# Fitting a helical minibinder to a SpaA-like domain

The target is a SpaA-like prealbumin fold domain-containing protein from the Parcubacteria group: MVKTVTNDNGGNNTIPDFHLSVNNGVVVTPVTSGVSTPVAAGNYTVSETGVSGYQATFGGACNVSGEVTLAPGDDKTCTIENNDLPANITLTKIIMNDSGGLIIDPTLFTMRVDGVLVPTGGSHAVTSNASHFITEDSKVGYHLVSITGTGCPASTSTPVVLNEGQAITCTITNSDDGGGL

The starting design is a 94-residue minibinder: SNLSNEELKEKFKEKLAPHLEKFKKYLGGDKKKLNILRQIVYALFVNAKDFSKGLTDEKALEDAIKKVEEVLPEFDIDPKKVRKMIREVIKEVQ

Here is the predicted structure of the unmutated complex.
Amino acid sequence: MVKTVTNDNGGNNTIPDFHLSVNNGVVVTPVTSGVSTPVAAGNYTVSETGVSGYQATFGGACNVSGEVTLAPGDDKTCTIENNDLPANITLTKIIMNDSGGLIIDPTLFTMRVDGVLVPTGGSHAVTSNASHFITEDSKVGYHLVSITGTGCPASTSTPVVLNEGQAITCTITNSDDGGGL
Amino acid sequence: SNLSNEELKEKFKEKLAPHLEKFKKYLGGDKKKLNILRQIVYALFVNAKDFSKGLTDEKALEDAIKKVEEVLPEFDIDPKKVRKMIREVIKEVQ
């Protein structure tokens, strides 16, 4: 069994973080990458546990479902690659006009993830396990009220760090200035 | 042969407007909450990149509705009623 881990979207897991086994429907046998493990002849399925947020691809002697058949005396090698999934941030703009403000079109407000423009309702892929910032450009007559949502930062100066494959939706709410400065 | 994405968005907005007006009763007549609801539906449903797919693909539709539903409790808006409204509007656009 030969395992690879590809971290091209900021993933930080390595080969030991994945727990490999082969299963003949009766016995689950732990295996180690690069180590031949003796098992009875039969039909085997490769499985892995321990980490989420990666896409698995099987190869070598295994079919695309991770299955292999062993006859007595066989020495077969399956390959498995885990490729990390990006994280995603979706932004929503809400405008409150409690003091007679006239802007009703949210597209007139510019929101950004790491400086990249994200329109309201738009999504932006980010690297996992790294700091990202949700910001907005200044708008005359309006101020930031809140940034909300599960997993979202509470301010434009607070970084957000997401796991592999994690997706969040953050709501950025502005209100018109109402004579309170 | 199909309407453009922009034409479908405008048709959806046209059909949505009377449904939003009827929805006001569930908000106690609160015009501010109604405007917030309209902004949420516009941002997360109408202006989504995959809007036209959401009109013909049930998985895409369900995913878009779930994004809307996640935001609504923050503003004290009933997600189940909004889901029903969106699906009724979708039937009128199709």
């Amino acid at each position: 069994m030969v395992k690879t881990v590809t971290n091209d979207n900021g993933g930080n897991n390595t080969i030991p973080d994945f727990h490999l086994s082969v299963n003949n429907g009766v016995v689950v046998t732990p295996v180690t990458s690069g180590v031949s493990t003796p098992v009875a002849a039969g039909n085997y399925t490769v499985s892995e546990t321990g980490v989420s947020g990666y896409q698995a691809t099987f190869g070598g002697a295994c079919n695309v479902s991770g299955e292999v058949t062993l006859a007595p005396g066989d020495d077969k090698t399956c390959t498995i690659e885990n490729n990390d999934l990006p994280a995603n941030i979706t932004l929503t703009k809400i405008i409150m006009n409690d003091s007679g403000g006239l802007i009703i079109d949210p597209t007139l407000f510019t929101m950004r993830v790491d400086g990249v423009l994200v329109p309201t309702g738009g999504s932006h892929a980010v690297t996992s396990n790294a700091s990202h910032f949700i910001t907005e450009d200044s708008k005359v007559g309006y101020h930031l009220v809140s940034i909300t949502g599960t997993g979202c930062p509470a301010s434009t100066s607070t970084p957000v760090v997401l796991n592999e494959g994690q997706a969040i939706t953050c709501t950025i709410t502005n209100s018109d200035d109402g004579g309170g400065l | 042969s199909n309407l453009s994405n922009e034409e479908l968005k405008e048709k959806f907005k046209e059909k949505l407007a009377p449904h939003l007006e009827k929805f006001k009763k569930y908000l106690g007549g609160d015009k501010k909450k109604l405007n917030i609801l309209r902004q949420i539906v516009y941002a997360l449903f109408v202006n989504a990149k995959d809007f036209s797919k959401g009109l013909t693909d049930e998985k895409a539709l369900e995913d878009a509705i779930k994004k809307v539903e996640e935001v609504l409790p923050e503003f004290d808006i009933d997600p189940k009623k909004v889901r029903k409204m969106i699906r009724e509007v979708i039937k009128e656009v199709q």

The site is mostly beta strand and rich in threonine, including the target's Thr92, Thr148, Thr169 and Thr171. Its Ile94 offers a hydrophobic patch, while Asp98 and Thr120 sit in nearby loops. The binder approaches with helices 2 and 4, and its Lys32 forms a salt bridge with Asp98.

Nothing here is measured: every structure and outcome is a computed prediction. Each variant is built on the best design so far, the working design, and compared with it.

## The contact faces of helices 2 and 4

Problem: The binder's Ala43, in helix 2, rests against the target's Thr120. How does the A43L variant fare against the starting design?

Solution: It is predicted to fare worse. The complex no longer settles into a reliable arrangement, so there are no new contacts to read. Leucine may need more room than this spot allows.

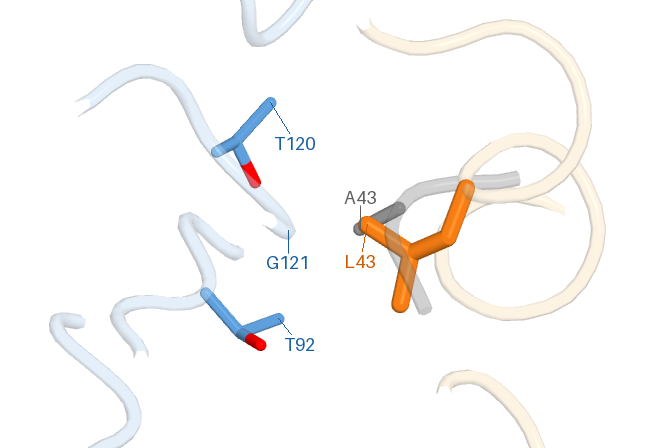
A43L near the target's Thr92, Thr120 and Gly121, with the old side chain gray, the new one orange and target residues blue. These views use one predicted model apiece and draw its polar contacts as dashes; the description keeps to bonds found in a majority of the models.

Problem: The binder's Val71, in helix 4, only grazes the target's Thr169 and Thr171. Is the V71E variant going to bind worse?

Solution: Yes, worse, by prediction, and its placement is uncertain. A charge may be costly where the two surfaces meet and exclude water.

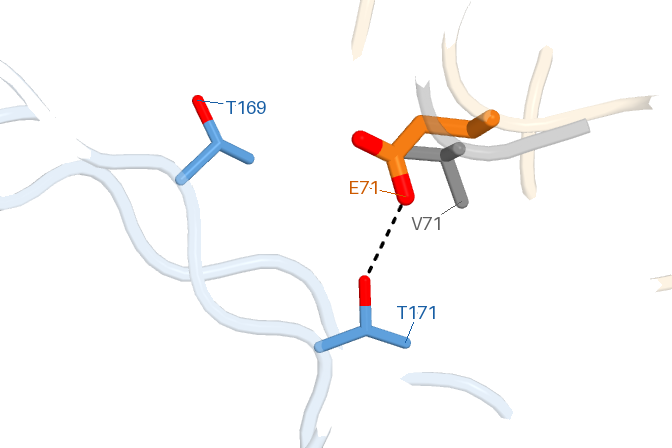
V71E beside the target's Thr169 and Thr171.

Problem: The binder's Glu70, also in helix 4, brushes the target's Thr169. Is E70A a help, a hindrance or neither?

Solution: Neither, really, in the model, so Glu70 stays. Alanine makes no lasting contact, which suggests that the glutamate's light touch contributes little.

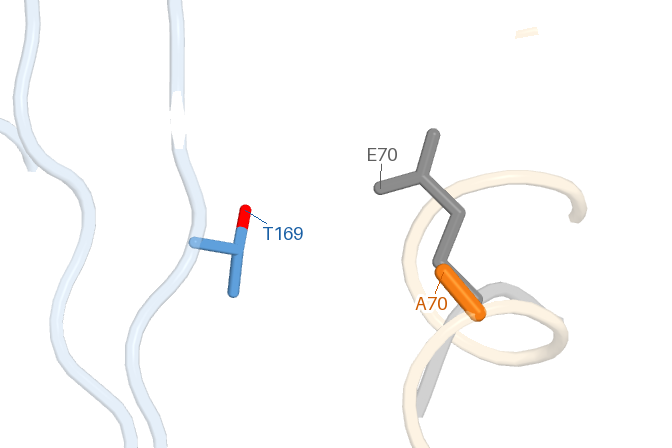
E70A beside the target's Thr169.

Problem: The binder's Gln39, in helix 2, lies against the target's Ile94 and hydrogen-bonds to the backbone of Ile95. How does Q39L alter recognition?

Solution: Predicted recognition worsens, and no dependable binding mode emerges. Leucine suits an isoleucine neighbour, but its side chain cannot hydrogen-bond, so it probably gives up a link that positions the helix.

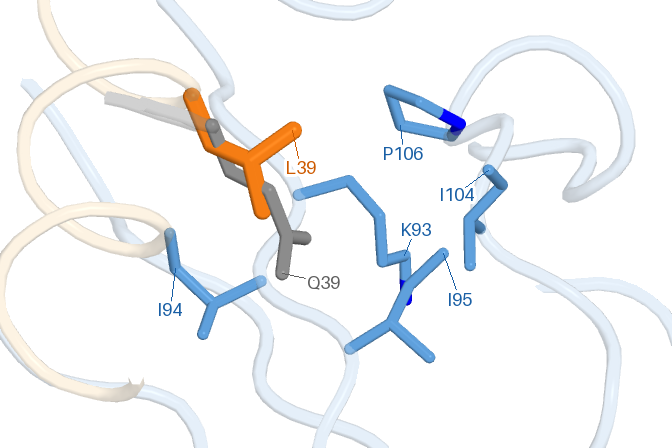
Q39L among the target's Ile94, Ile95 and Pro106.

## Position 44, facing Thr92

Problem: The binder's Leu44, in helix 2, packs against the target's Thr92 and Thr169. How does the L44H variant fare?

Solution: It is predicted to fare far better and becomes the working design. His44 hydrogen-bonds to Thr92. Helix 4 gains hydrogen bonds too, from Lys67 to the target's Ser123 and from Glu70 to Thr169. Threonine carries both a methyl and a hydroxyl, and histidine can engage the hydroxyl as leucine cannot. That pairing may seat the whole binder more snugly.

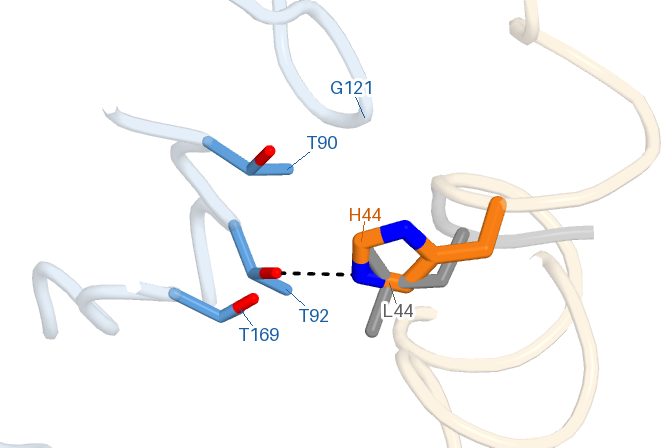
L44H among the target's Thr90, Thr92, Gly121 and Thr169.

Problem: The binder now has His44 bonded to the target's Thr92. Is the H44E variant going to bind worse?

Solution: Yes, far worse, by prediction. Glu44 loses that bond and only skims the target's Thr90 and Gly121. Polarity alone seems insufficient: a flexible, charged side chain is probably a poor substitute for a compact ring that can stay neutral.

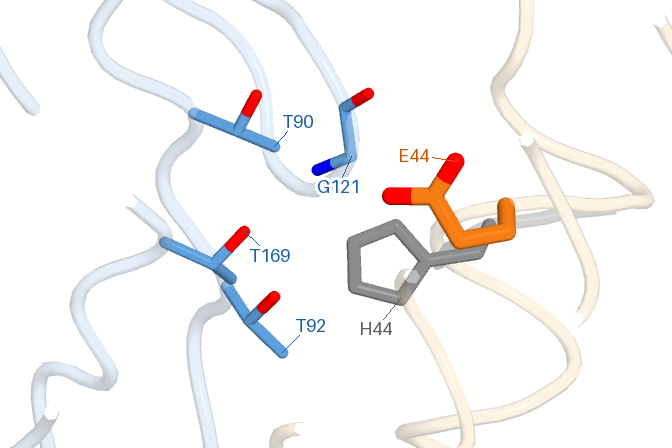
H44E among the target's Thr90, Thr92, Gly121 and Thr169.

## Helix 4 along the threonines

Problem: The binder's Glu70 hydrogen-bonds to the target's Thr169, while Glu74 both packs against Thr148 and bonds to it. Do E70N and E74G together help, hinder or do neither?

Solution: The pair is a predicted hindrance. Asn70 hardly reaches Thr169, and Gly74 holds no contact. The binder's Lys67 also lets go of Ser123, and its Val71 of Thr171. Shorter reach and glycine's tendency to loosen helices could both matter, but the two swaps cannot be separated here.

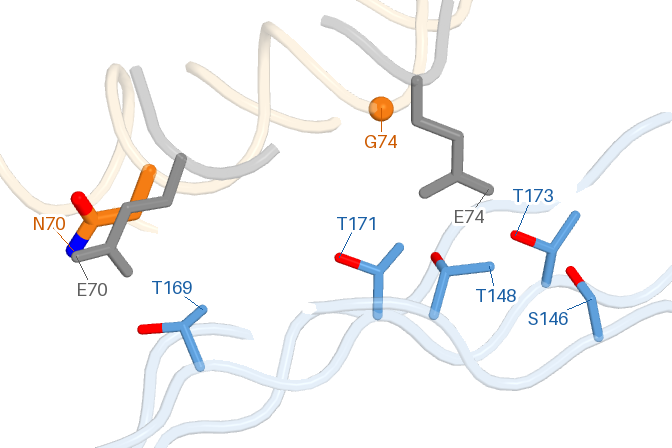
E70N and E74G near the target's Thr148, Thr169 and Thr171.

Problem: Next to the binder's Glu74, which holds the target's Thr148, Phe75 leans on the target's Ile94. How do E74P and F75R together alter recognition?

Solution: Predicted recognition worsens sharply, with no trustworthy placement of the binder. Proline disrupts helical hydrogen bonding, and arginine brings a charge to a hydrophobic patch. Either could be responsible.

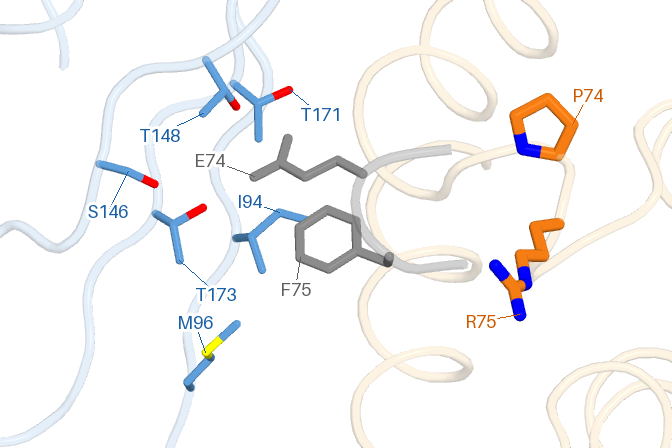
E74P and F75R, laid onto the earlier design's pose, near the target's Ile94, Thr148 and Thr171.

Problem: The binder's Glu74 meets the target's Thr148 through both packing and a hydrogen bond. How does the E74L variant fare?

Solution: It is predicted to fare worse. Leu74 packs against Thr148 and Thr171, but the hydrogen bond is gone, and the binder's Val71 slips off Thr171. Hydrophobic contact apparently does not repay the loss of a polar partner.

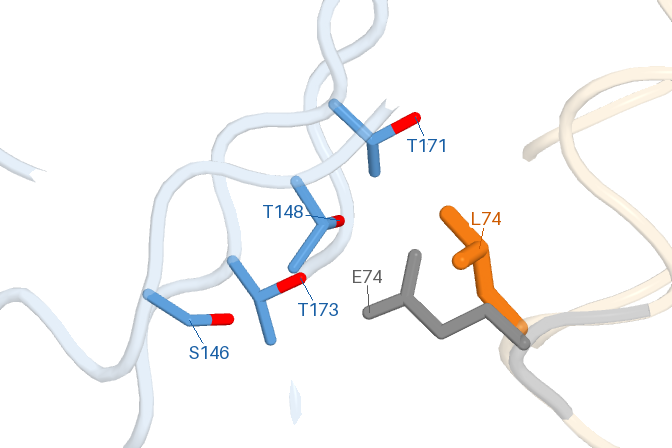
E74L beside the target's Thr148 and Thr171.

Problem: The binder's Lys67, in helix 4, lies on the target's Thr90 and hydrogen-bonds to Ser123. Is the K67R variant going to bind worse?

Solution: No, about equally in the model, and Lys67 stays. Arg67 keeps the bond to Ser123, though the packing on Thr90 lapses, as does that of the binder's Val71 on Thr171. Either long, basic side chain seems able to serve.

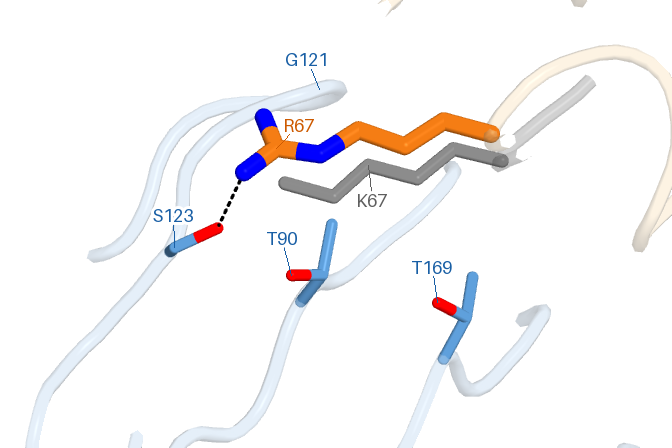
K67R near the target's Thr90 and Ser123.

## Around Thr120 and Thr169

Problem: The binder's Ala43 still sits against the target's Thr120. Is A43I a help, a hindrance or neither?

Solution: It is a large predicted hindrance, leaving no reliable pose. Both leucine and isoleucine now point to a shortage of space, and isoleucine's branch close to the backbone may be especially awkward.

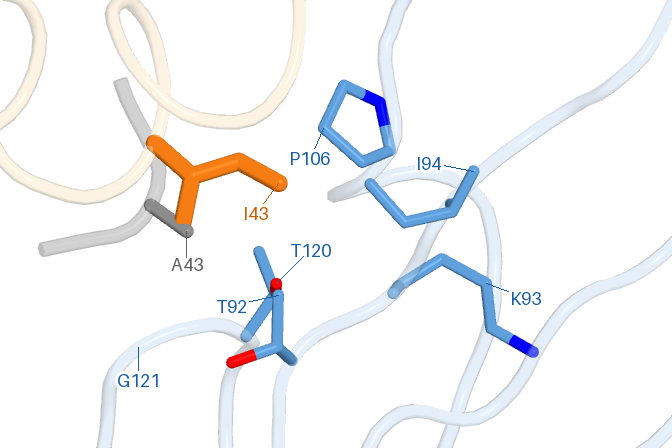
A43I among the target's Thr92, Ile94, Thr120 and Gly121.

Problem: In the working design, the binder's Val71 nestles against the target's Thr92 and Thr171. How does V71N alter recognition?

Solution: Predicted recognition worsens greatly. Asn71 does hydrogen-bond to Thr92, but the binder's Lys67 and Glu70 lose their bonds to Ser123 and Thr169. Together with V71E, this suggests that the position needs nonpolar packing. A new hydrogen bond is not automatically a gain.

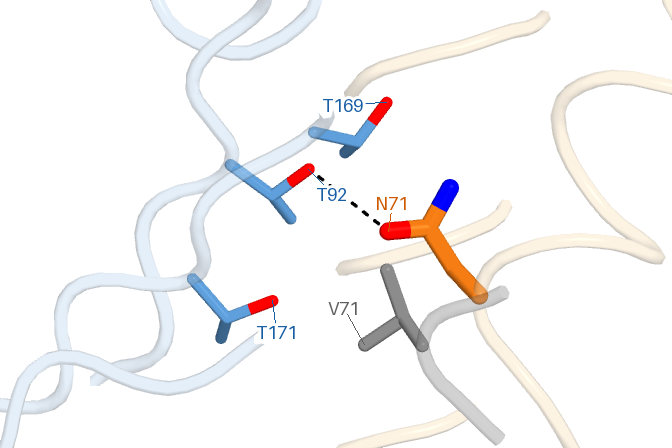
V71N among the target's Thr92, Thr169 and Thr171.

Problem: The binder's Glu70 hydrogen-bonds to the target's Thr169. How does the E70R variant fare?

Solution: It is predicted to fare about equally, so Glu70 remains. Arg70 only brushes Thr169, and the binder's Lys67 and Val71 lose hold of Ser123 and Thr171 respectively. With alanine tolerated earlier and the charge reversed here, position 70 looks permissive.

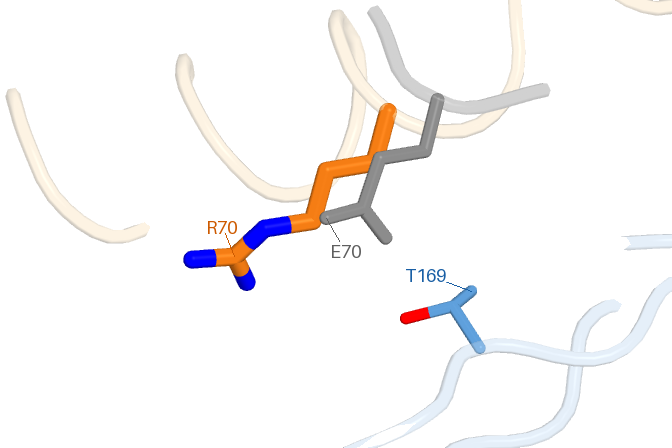
E70R beside the target's Thr169.

## Away from the contact surface

Problem: The binder's Leu72, in helix 4, has no lasting contact with the target. Is the L72A variant going to bind worse?

Solution: No, it is predicted to bind better, and it joins L44H in the working design. Ala72 makes no steady contact either. Elsewhere, the binder's Ile40 leaves Ile94, Lys67 leaves Ser123 and Val71 leaves Thr171. The contacts do not explain the gain, though a smaller side chain might let the helices settle differently.

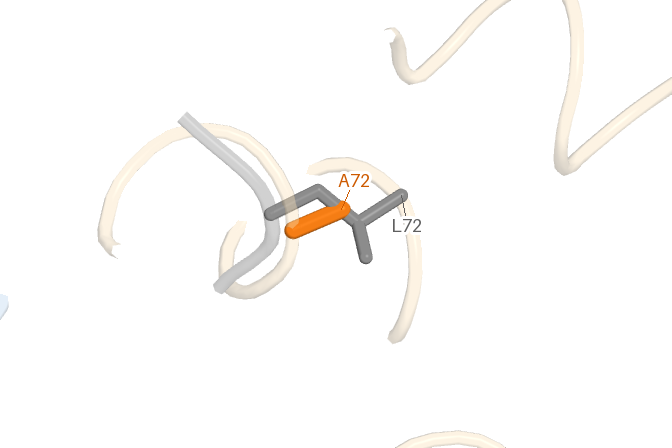
L72A, with no target residue close enough to draw.

Problem: The binder's Ile86, in helix 5, also holds no contact with the target. Is I86V a help, a hindrance or neither?

Solution: Neither, by prediction, and Ile86 stays. Val86 likewise keeps off the target, and trimming one carbon here probably changes little.

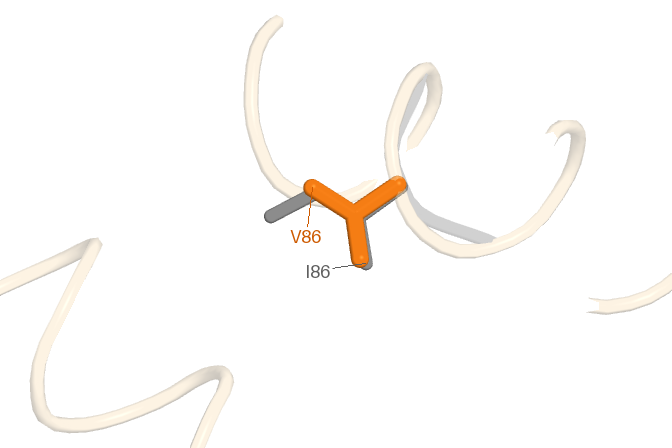
I86V, with no target residue close enough to draw.

Problem: Neither the binder's Lys24, in helix 1, nor its Gly54, in helix 3, steadily touches the target. How do K24E and G54F together alter recognition?

Solution: Predicted recognition improves, and both swaps enter the working design. Neither new residue engages the target, but the binder's Asn47, in helix 2, gains a hydrogen bond to the backbone of Thr120. The effect is presumably indirect, perhaps through the binder's fold, and neither swap can be credited alone.

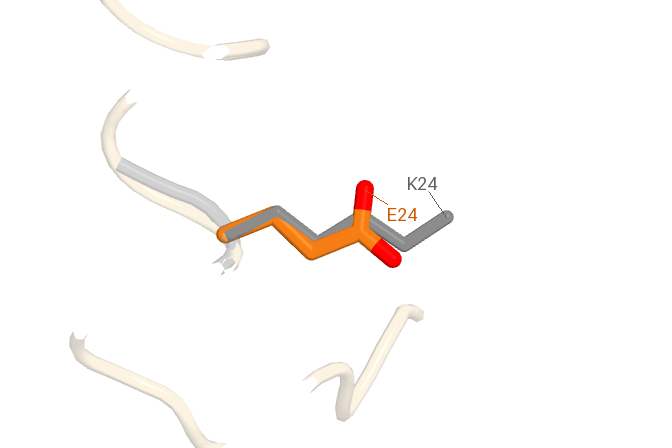
K24E, with no target residue close enough to draw.

## The Thr148 and Ile95 edges

Problem: The binder's Glu74 now hydrogen-bonds to the target's Thr148 and Thr171, while still packing on Thr148. How does the E74Y variant fare?

Solution: It is predicted to fare worse. Tyr74 lies against Thr148 and Gly149 but makes neither hydrogen bond. The binder's Ile36 picks up contact with Met96, while Asn47 loses its bond to Thr120. As with leucine, packing seems a poor trade for pairing with threonine hydroxyls.

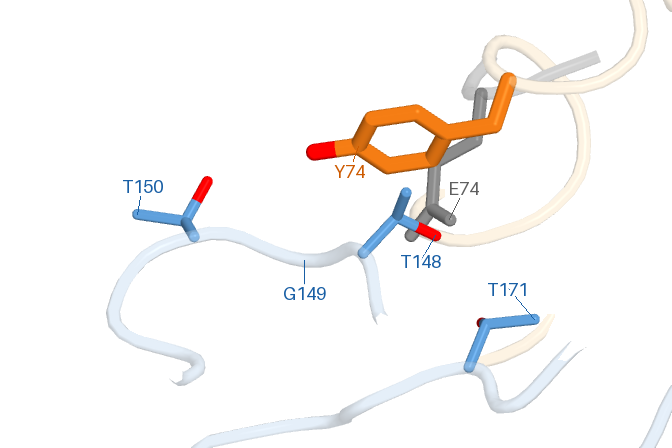
E74Y near the target's Thr148, Gly149 and Thr171.

Problem: The binder's Gln39 packs against the target's Ile94, Ile95 and Pro106 and bonds to the Ile95 backbone. Its Glu74 holds Thr148 and Thr171. Is a variant with Q39Y and E74Q going to bind worse?

Solution: Yes, far worse, by prediction. Tyr39 keeps the packing but bonds to the backbone of Ile104 instead of Ile95, and the binder's Val71 comes off Thr92. Gln74 retains the glutamate's contacts. That casts suspicion on Q39Y, in line with Q39L, although neither swap is tested alone.

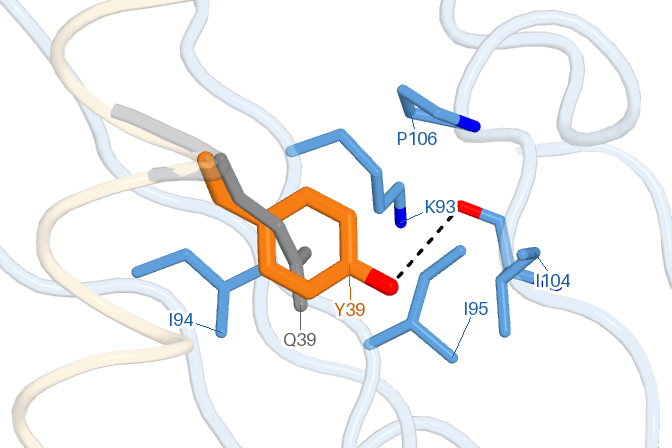
Q39Y among the target's Ile94, Ile95, Ile104 and Pro106.

## The whole interface

The best design overall carries K24E, L44H, G54F and L72A. It is predicted to bind far better than the start, with a confidently modelled interface.

Its sequence is: SNLSNEELKEKFKEKLAPHLEKFEKYLGGDKKKLNILRQIVYAHFVNAKDFSKFLTDEKALEDAIKKVEEVAPEFDIDPKKVRKMIREVIKEVQ

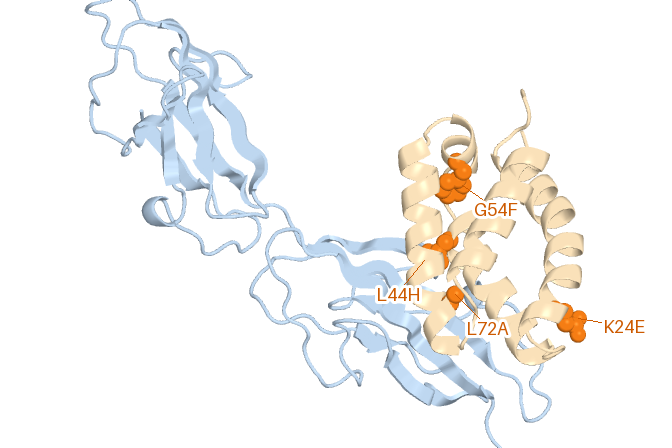
The final complex, with the target pale blue, the binder pale orange and side chains that differ from the start as orange spheres.

On the binder's helix 2, the predictions favor histidine at 44, bonded to the target's Thr92 and packed against Gly121. They favor a small residue at 43, beside Thr120, and glutamine at 39 to reach the Ile95 backbone. The binder's Lys32 on Asp98, Ile36 on Ile94 and Asn47 on the Thr120 backbone complete this face, though none is tested directly.

On helix 4, the predictions favor nonpolar valine at 71, against Thr92, and a hydrogen-bonding side chain such as glutamate at 74, for Thr148 and Thr171. Phe75 covers the target's Ile94 and Thr171, but is only ever changed alongside another swap. Position 67, which bonds to Thr90 and Ser123 in the final design, accepts lysine or arginine, and position 70 is forgiving. Residues away from the interface can matter too, for reasons the contacts leave unclear.

The predictions argue against bulk at 43, glutamate at 44, polar or charged side chains at 71, and giving up the hydrogen bonds at 39 or 74 for hydrophobic packing.